Student: The target is a Uma2 family endonuclease from Rhodospirillales.

Target sequence: MYRSLCEAVEARALPCEVYPDGMTVRIDPSTAFEPDALLRCGEPLDPDAITVEDPLLVVEVVSPSSEGSDTGHKLAGYFRVPSIRHYLIVDPLGRLVIHHQRTEGEEIRTRILTAGTLRLDPPGIEVEIEGFFPKQRREG

Starting minibinder: GATLEITVSKPLTDEVLENLNKIIIDAYFEMREKYKDLDEKKLIEVYANILFDKSSKILRIKLTAEQ

Predicted structure:
């Protein structure tokens, strides 16, 4: 997942960076989340930054044993941050991606994909869903 | 692959967003628990039906299937 996003950004030469786990997104003075990955575009952050104020895309990885109401609160929380246009929920074992997208007029468009290409616009990248999941087999 | 689109065009209060995501996640795990032996395309169709049932009871959601 992280690598797939990085490759997509690099392929388009976009001024964007993908951050793995460990970066904080502040929702309000008393609320912050740490997504499993995030993508941000613009001027480079301070190398020592641990908080991102303007993420474009956030990713949360779930599993059957760890699902819960937390993902419901996170959708509401994340979309209070104006810069966030995309929230991905990835189930790597179930091989499914849920894409919540903020559209014009404050609408949410949700896509549920099991295969194929996911288009994230902005910033204008395409990512193969298979790169989000464990490989099912190896040659030989 | 199979794709399902859901569009929500109501005022996006925190309550609406929490309910939307809860319905989607609950429907996803219901599908996986009850229908794990179906092929991928059939699973998406089942998922769409579960979502439609849950949303008609709790939220008004416009569902668009592109497959």
């Amino acid at each position: 997942m992280y690598r797939s996003l990085c490759e997509a950004v690099e392929a388009r030469a976009l001024p964007c960076e993908v951050y793995p786990d460990g970066m904080t997104v502040r929702i309000d003075p008393s609320t912050a989340f740490e997504p499993d990955a995030l993508l941000r575009c613009g001027e480079p952050l301070d190398p020592d930054a641990i908080t991102v104020e303007d993420p474009l895309l956030v990713v949360e990885v779930v599993s059957p044993s760890s699902e819960g109401s937390d993902t419901g609160h996170k959708l509401a929380g994340y979309f209070r941050v104006p810069s966030i246009r995309h929230y991905l929920i990835v189930d790597p074992l179930g091989r499914l991606v849920i894409h919540h997208q903020r559209t014009e007029g404050e609408e949410i468009r949700t896509r549920i994909l099991t295969a194929g290409t996911l288009r994230l616009d902005p910033p204008g990248i395409e990512v193969e869903i298979e790169g989000f999941f464990p490989k099912q087999r190896r040659e030989g | 692959g199979a794709t399902l689109e859901i569009t929500v065009s109501k005022p996006l209060t925190d309550e609406v967003l929490e309910n939307l995501n809860k319905i989607i996640i609950d429907a996803y795990f219901e599908m996986r628990e009850k229908y794990k032996d179906l092929d991928e395309k059939k699973l998406i169709e089942v998922y769409a039906n579960i979502l439609f049932d849950k949303s008609s009871k709790i939220l008004r959601i416009k569902l668009t299937a592109e497959q």

All structures and outcomes here are computed predictions, not measurements.

How does the first mutant, E5D/D14E/K22R, fare?

Tutor: It scores above the start and becomes the baseline. On the binder's strand, the shorter Asp5 keeps a salt bridge to target Arg109 but loses Arg111. In its first helix, Glu14 still pairs with target Arg80, and Arg22 grazes target Gly72. These contacts do not readily explain the gain.

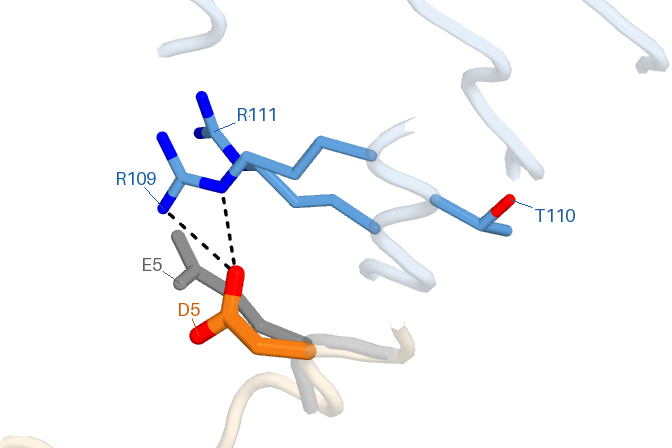
E5D beside target Arg109 and Arg111, with the old side chain gray, the new one orange and target residues blue. The close-ups each come from a single predicted structure, whose polar contacts are dashed; the discussion ignores those that don't recur across predictions.

Student: What about K10P/N21G?

Tutor: This is a better predicted binder, and both replacements stay. Pro10 rests against target Glu106 and Glu107, where the loop's lysine made no lasting contact. Gly21, in the first helix, gives up asparagine's hydrogen bonds to target Thr71 and His100. Having no side chain may let this helix settle against the target's helix.

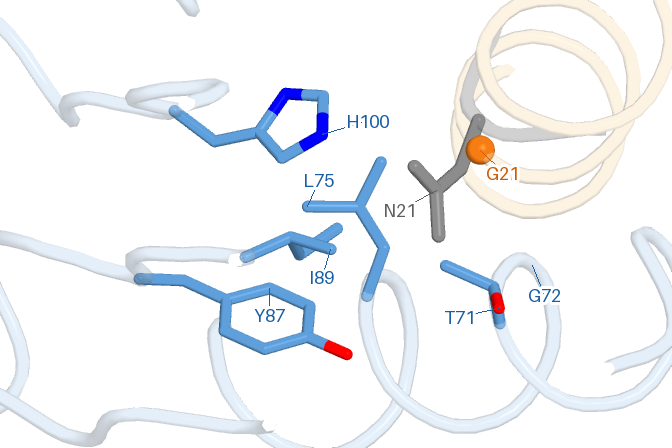
N21G near target Thr71, Gly72, Leu75 and His100.

Student: And L4I/V8T?

Tutor: It is computed to be favorable and is kept. Both strand positions retain their backbone hydrogen bonds, Ile4 with target Ile112 and Thr8 with target Ile108. Binder Thr3 and Ile44 now meet target Leu113 and Thr114, so the strand may sit a little differently.

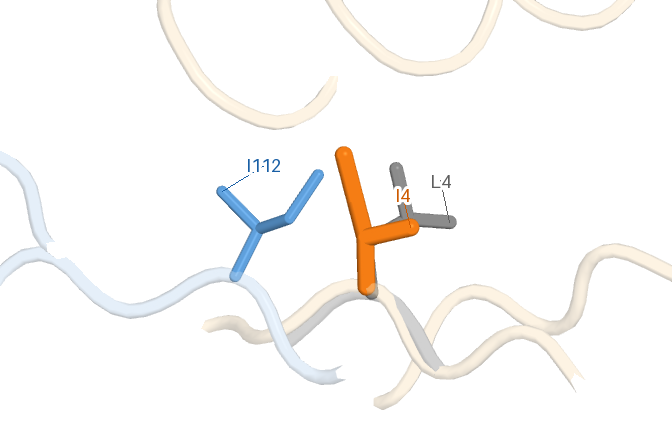
L4I against target Ile112.

Student: What does A2P/E33A/I44M do?

Tutor: The mutant scores above the baseline and replaces it. In the second helix, flexible Met44 reaches target Ile112 as well as Thr114, plausibly burying more nonpolar surface. Pro2 only brushes target Ile112, and position 33 stays out of contact, though no replacement is isolated.

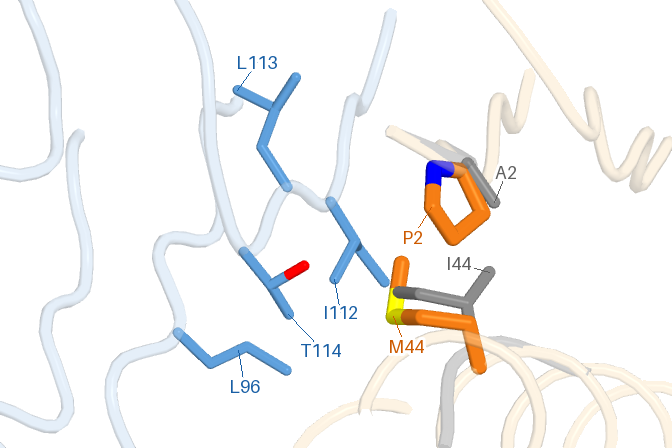
I44M and A2P near target Ile112, Leu113 and Thr114.

Student: How about P2D/D5T?

Tutor: That is a poorer predicted binder, so the baseline stands. Thr5 loses the salt bridges that Asp5 now makes with target Arg109 and Arg111, while Asp2 puts a charge near nonpolar target Ile112. Either could be costly.

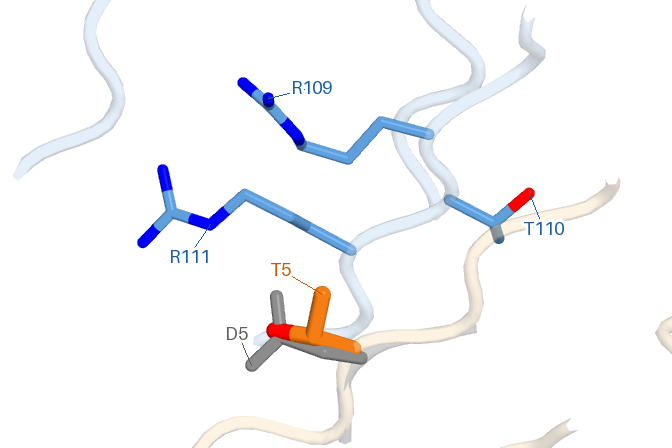
D5T beside target Arg109, Thr110 and Arg111.

Student: And D5T/T7I/S9E/I58V?

Tutor: This combination is computed to be favorable and carries forward. On the strand, Ile7 lies against target Glu107 and Arg109, where threonine made only glancing contacts; such charged side chains have carbon stems that suit a nonpolar neighbor. Glu9 loses serine's hydrogen bond to target Glu107, and Val58 is outside the interface. Since Thr5 appears again, its lost salt bridges seem dispensable in this setting.

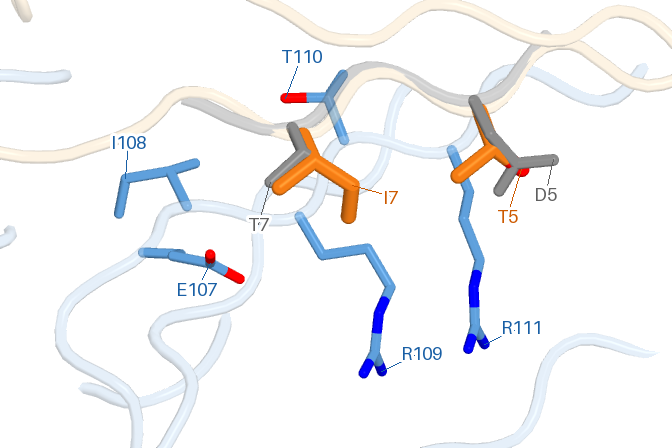
D5T and T7I along target Glu107 to Arg111.

Student: What happens with T8F/Y28Q/Y47L?

Tutor: It scores far below the baseline and is dropped. In the first helix, Gln28 keeps the hydrogen bond to target Asp91 but loses tyrosine's packing there. In the second, Leu47 holds target Ile112 but no longer reaches Leu96. Phe8 adds contact with target Ile108, while binder Ile7 loses its packing. Missing rings or a disturbed strand could be responsible.

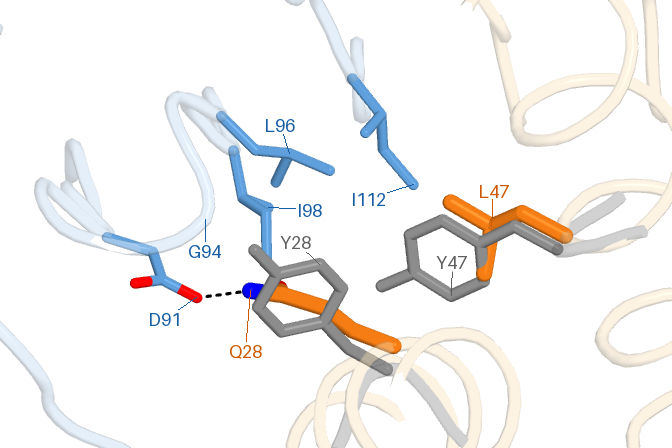
Y28Q and Y47L near target Asp91, Leu96 and Ile112.

Student: What about N19D/L43F/S55L?

Tutor: It is a better predicted binder and the new baseline. None of these new helical residues touches the target steadily, and Leu43 had only skimmed target Leu96. Binder Phe29 gains contact with target Asp91, but other contacts disappear, leaving the improvement unexplained.

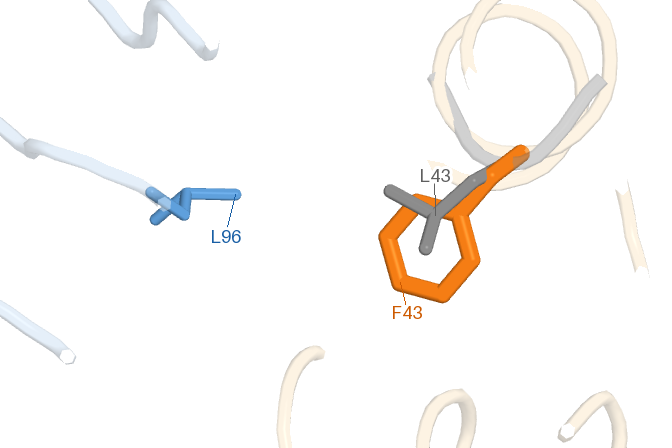
L43F with target Leu96.

Student: And T5Y/I24L/I25L?

Tutor: The mutant scores about level with the baseline, which stays. Tyr5 leans on target Arg111. In the first helix, Leu24 meets target Ile98 as isoleucine did, and Leu25 trades target Thr71 for Val62. These sites appear to tolerate similar nonpolar shapes.

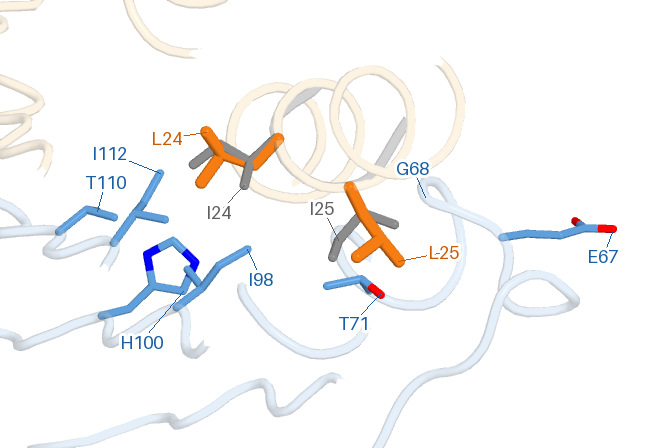
I25L and I24L near target Gly68, Thr71 and Ile98.

Student: How does P2A/I7T/T8V/E9S fare?

Tutor: It is computed to be unfavorable and is set aside. Ser9 replaces a like-charge encounter with target Glu107 by a hydrogen bond, and Ala2 and Val8 keep their predecessors' contacts. However, Thr7 loses target Arg109, and binder Leu17 and Leu20 both leave target Ile108. Lost packing may outweigh the charge relief.

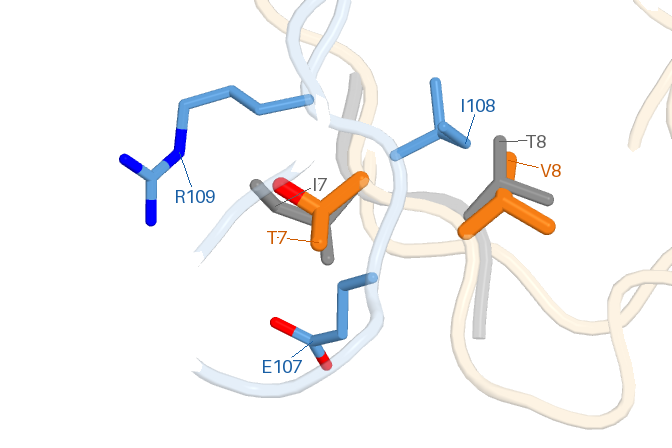
I7T and T8V beside target Glu107, Ile108 and Arg109.

Student: What of E14K/Y28E/F29L/L51Q?

Tutor: This is a far poorer predicted binder and is discarded. It has no reliable modelled placement, so only the old contacts offer clues. Glu28 would put an acid beside target Asp91, tyrosine's hydrogen-bond partner. Leu29 removes a ring that covered target Val62, Ser63 and Pro64. Positions 14 and 51 had only light contacts, but may contribute too.

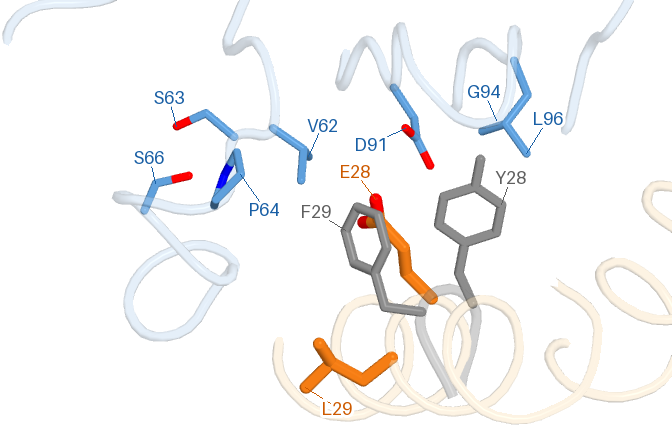
F29L and Y28E with target Val62, Pro64, Asp91 and Leu96.

Student: And T3I/T5E/I25L?

Tutor: It is computed to be roughly neutral, so nothing is adopted. Ile3 settles on target Leu113, Leu25 again reaches target Val62, and Glu5 forms salt bridges with target Arg109 and Arg111 that threonine lacked. Such charge pairs may gain little over interacting with water.

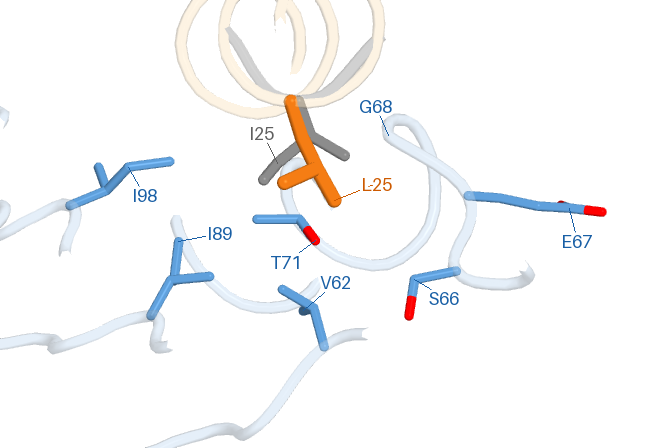
I25L near target Val62, Gly68 and Thr71.

Student: What does P2Y/I6M/E40Q do?

Tutor: It scores below the baseline and is not kept. Met6 preserves the backbone hydrogen bond to target Thr110 and adds packing, Gln40 bonds to target Thr114 as glutamate did, and Tyr2 remains peripheral. The contacts give no clear reason for the decline.

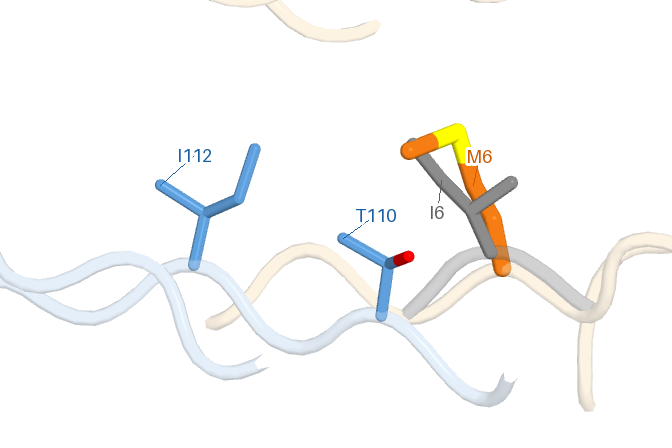
I6M beside target Thr110 and Ile112.

Student: How about T8I/R22K?

Tutor: The pair is computed to be unfavorable, and the baseline holds. Lys22 sits against target Gly68 and Ser69 just as arginine did. Ile8 adds packing with target Ile108, but binder Leu20 loses that residue and binder Ile7 loses target Arg109. The new contact may come at its neighbors' expense.

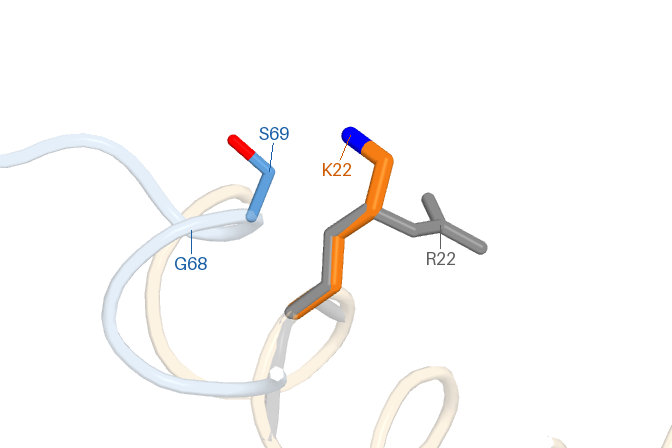
R22K beside target Gly68 and Ser69.

Student: And P10R/G21T?

Tutor: It is a poorer predicted binder and is left behind. Arg10, like proline in the baseline, only skims target Glu106 and Glu107. Thr21 presses on target Thr71, Gly72 and Leu75, which glycine grazed, and hydrogen-bonds to His100. Binder Ile7 meanwhile loses its packing, so the added bulk may shift the binder.

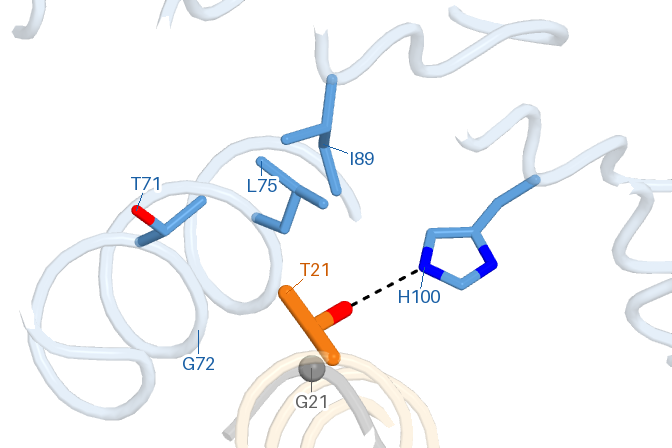
G21T near target Thr71, Gly72, Leu75 and His100.

Student: What happens with L17R/E18D/I24R?

Tutor: It scores far below the baseline and is rejected, with no dependable bound arrangement. Leu17 had nestled against target Ala76 and Ile108, Glu18 against target Gly72, and Ile24 against target Ile98. Burying arginines in that nonpolar surface is probably costly, although the shorter Asp18 cannot be excluded.

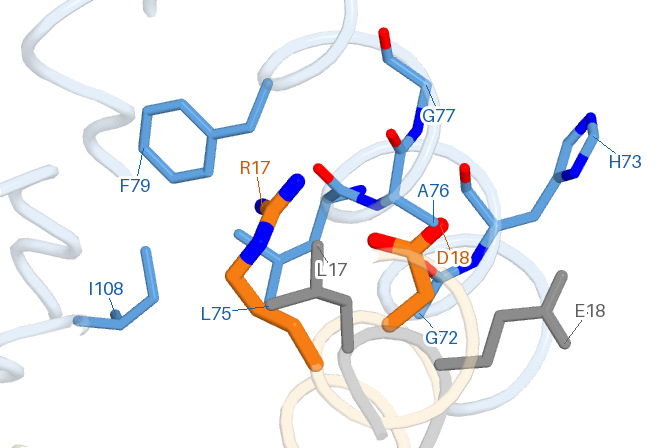
L17R and E18D laid onto the earlier design's pose, near target Gly72, Ala76 and Ile108.

Student: Which design is best overall?

Tutor: The baseline reached with N19D/L43F/S55L, which includes every replacement kept before it. It is a far better predicted binder than the start, with a confidently modelled interface.

Final sequence: GPTITIITEPPLTEEVLEDLGRIIIDAYFEMRAKYKDLDEKKFMEVYANILFDKLSKVLRIKLTAEQ

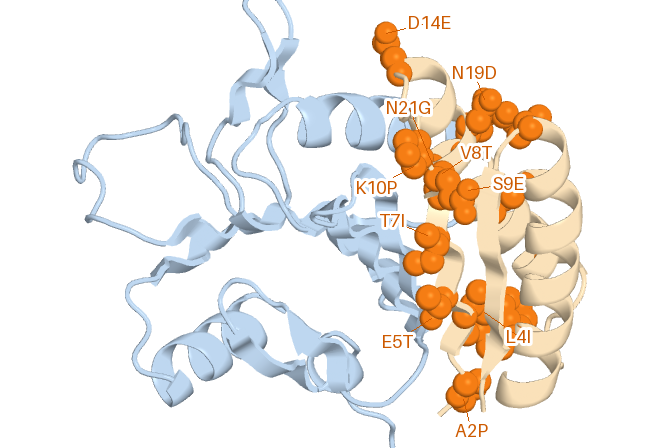
The final complex, with the target pale blue, the binder pale orange and side chains that differ from the start as orange spheres.

Student: So what does this target want from a binder?

Tutor: The predictions favor a strand whose backbone at positions 4, 6 and 8 pairs with target Ile112, Thr110 and Ile108, with isoleucine at 7 and threonine at 8. Along the first helix, they favor nonpolar residues at 17, 20, 24 and 25, around a tiny Gly21. Aromatic Tyr28 meets target Asp91 and Leu96, and Phe29 covers target Val62 to Pro64. From the second helix, Met44 and Tyr47 supply bulk against target Ile112.

They disfavor mutants that put charges at 17, 24 or 28, remove the rings at 28, 29 or 47, or enlarge 8 or 21, and salt bridges from position 5 look optional. Because the replacements come in groups, each of these preferences remains an inference.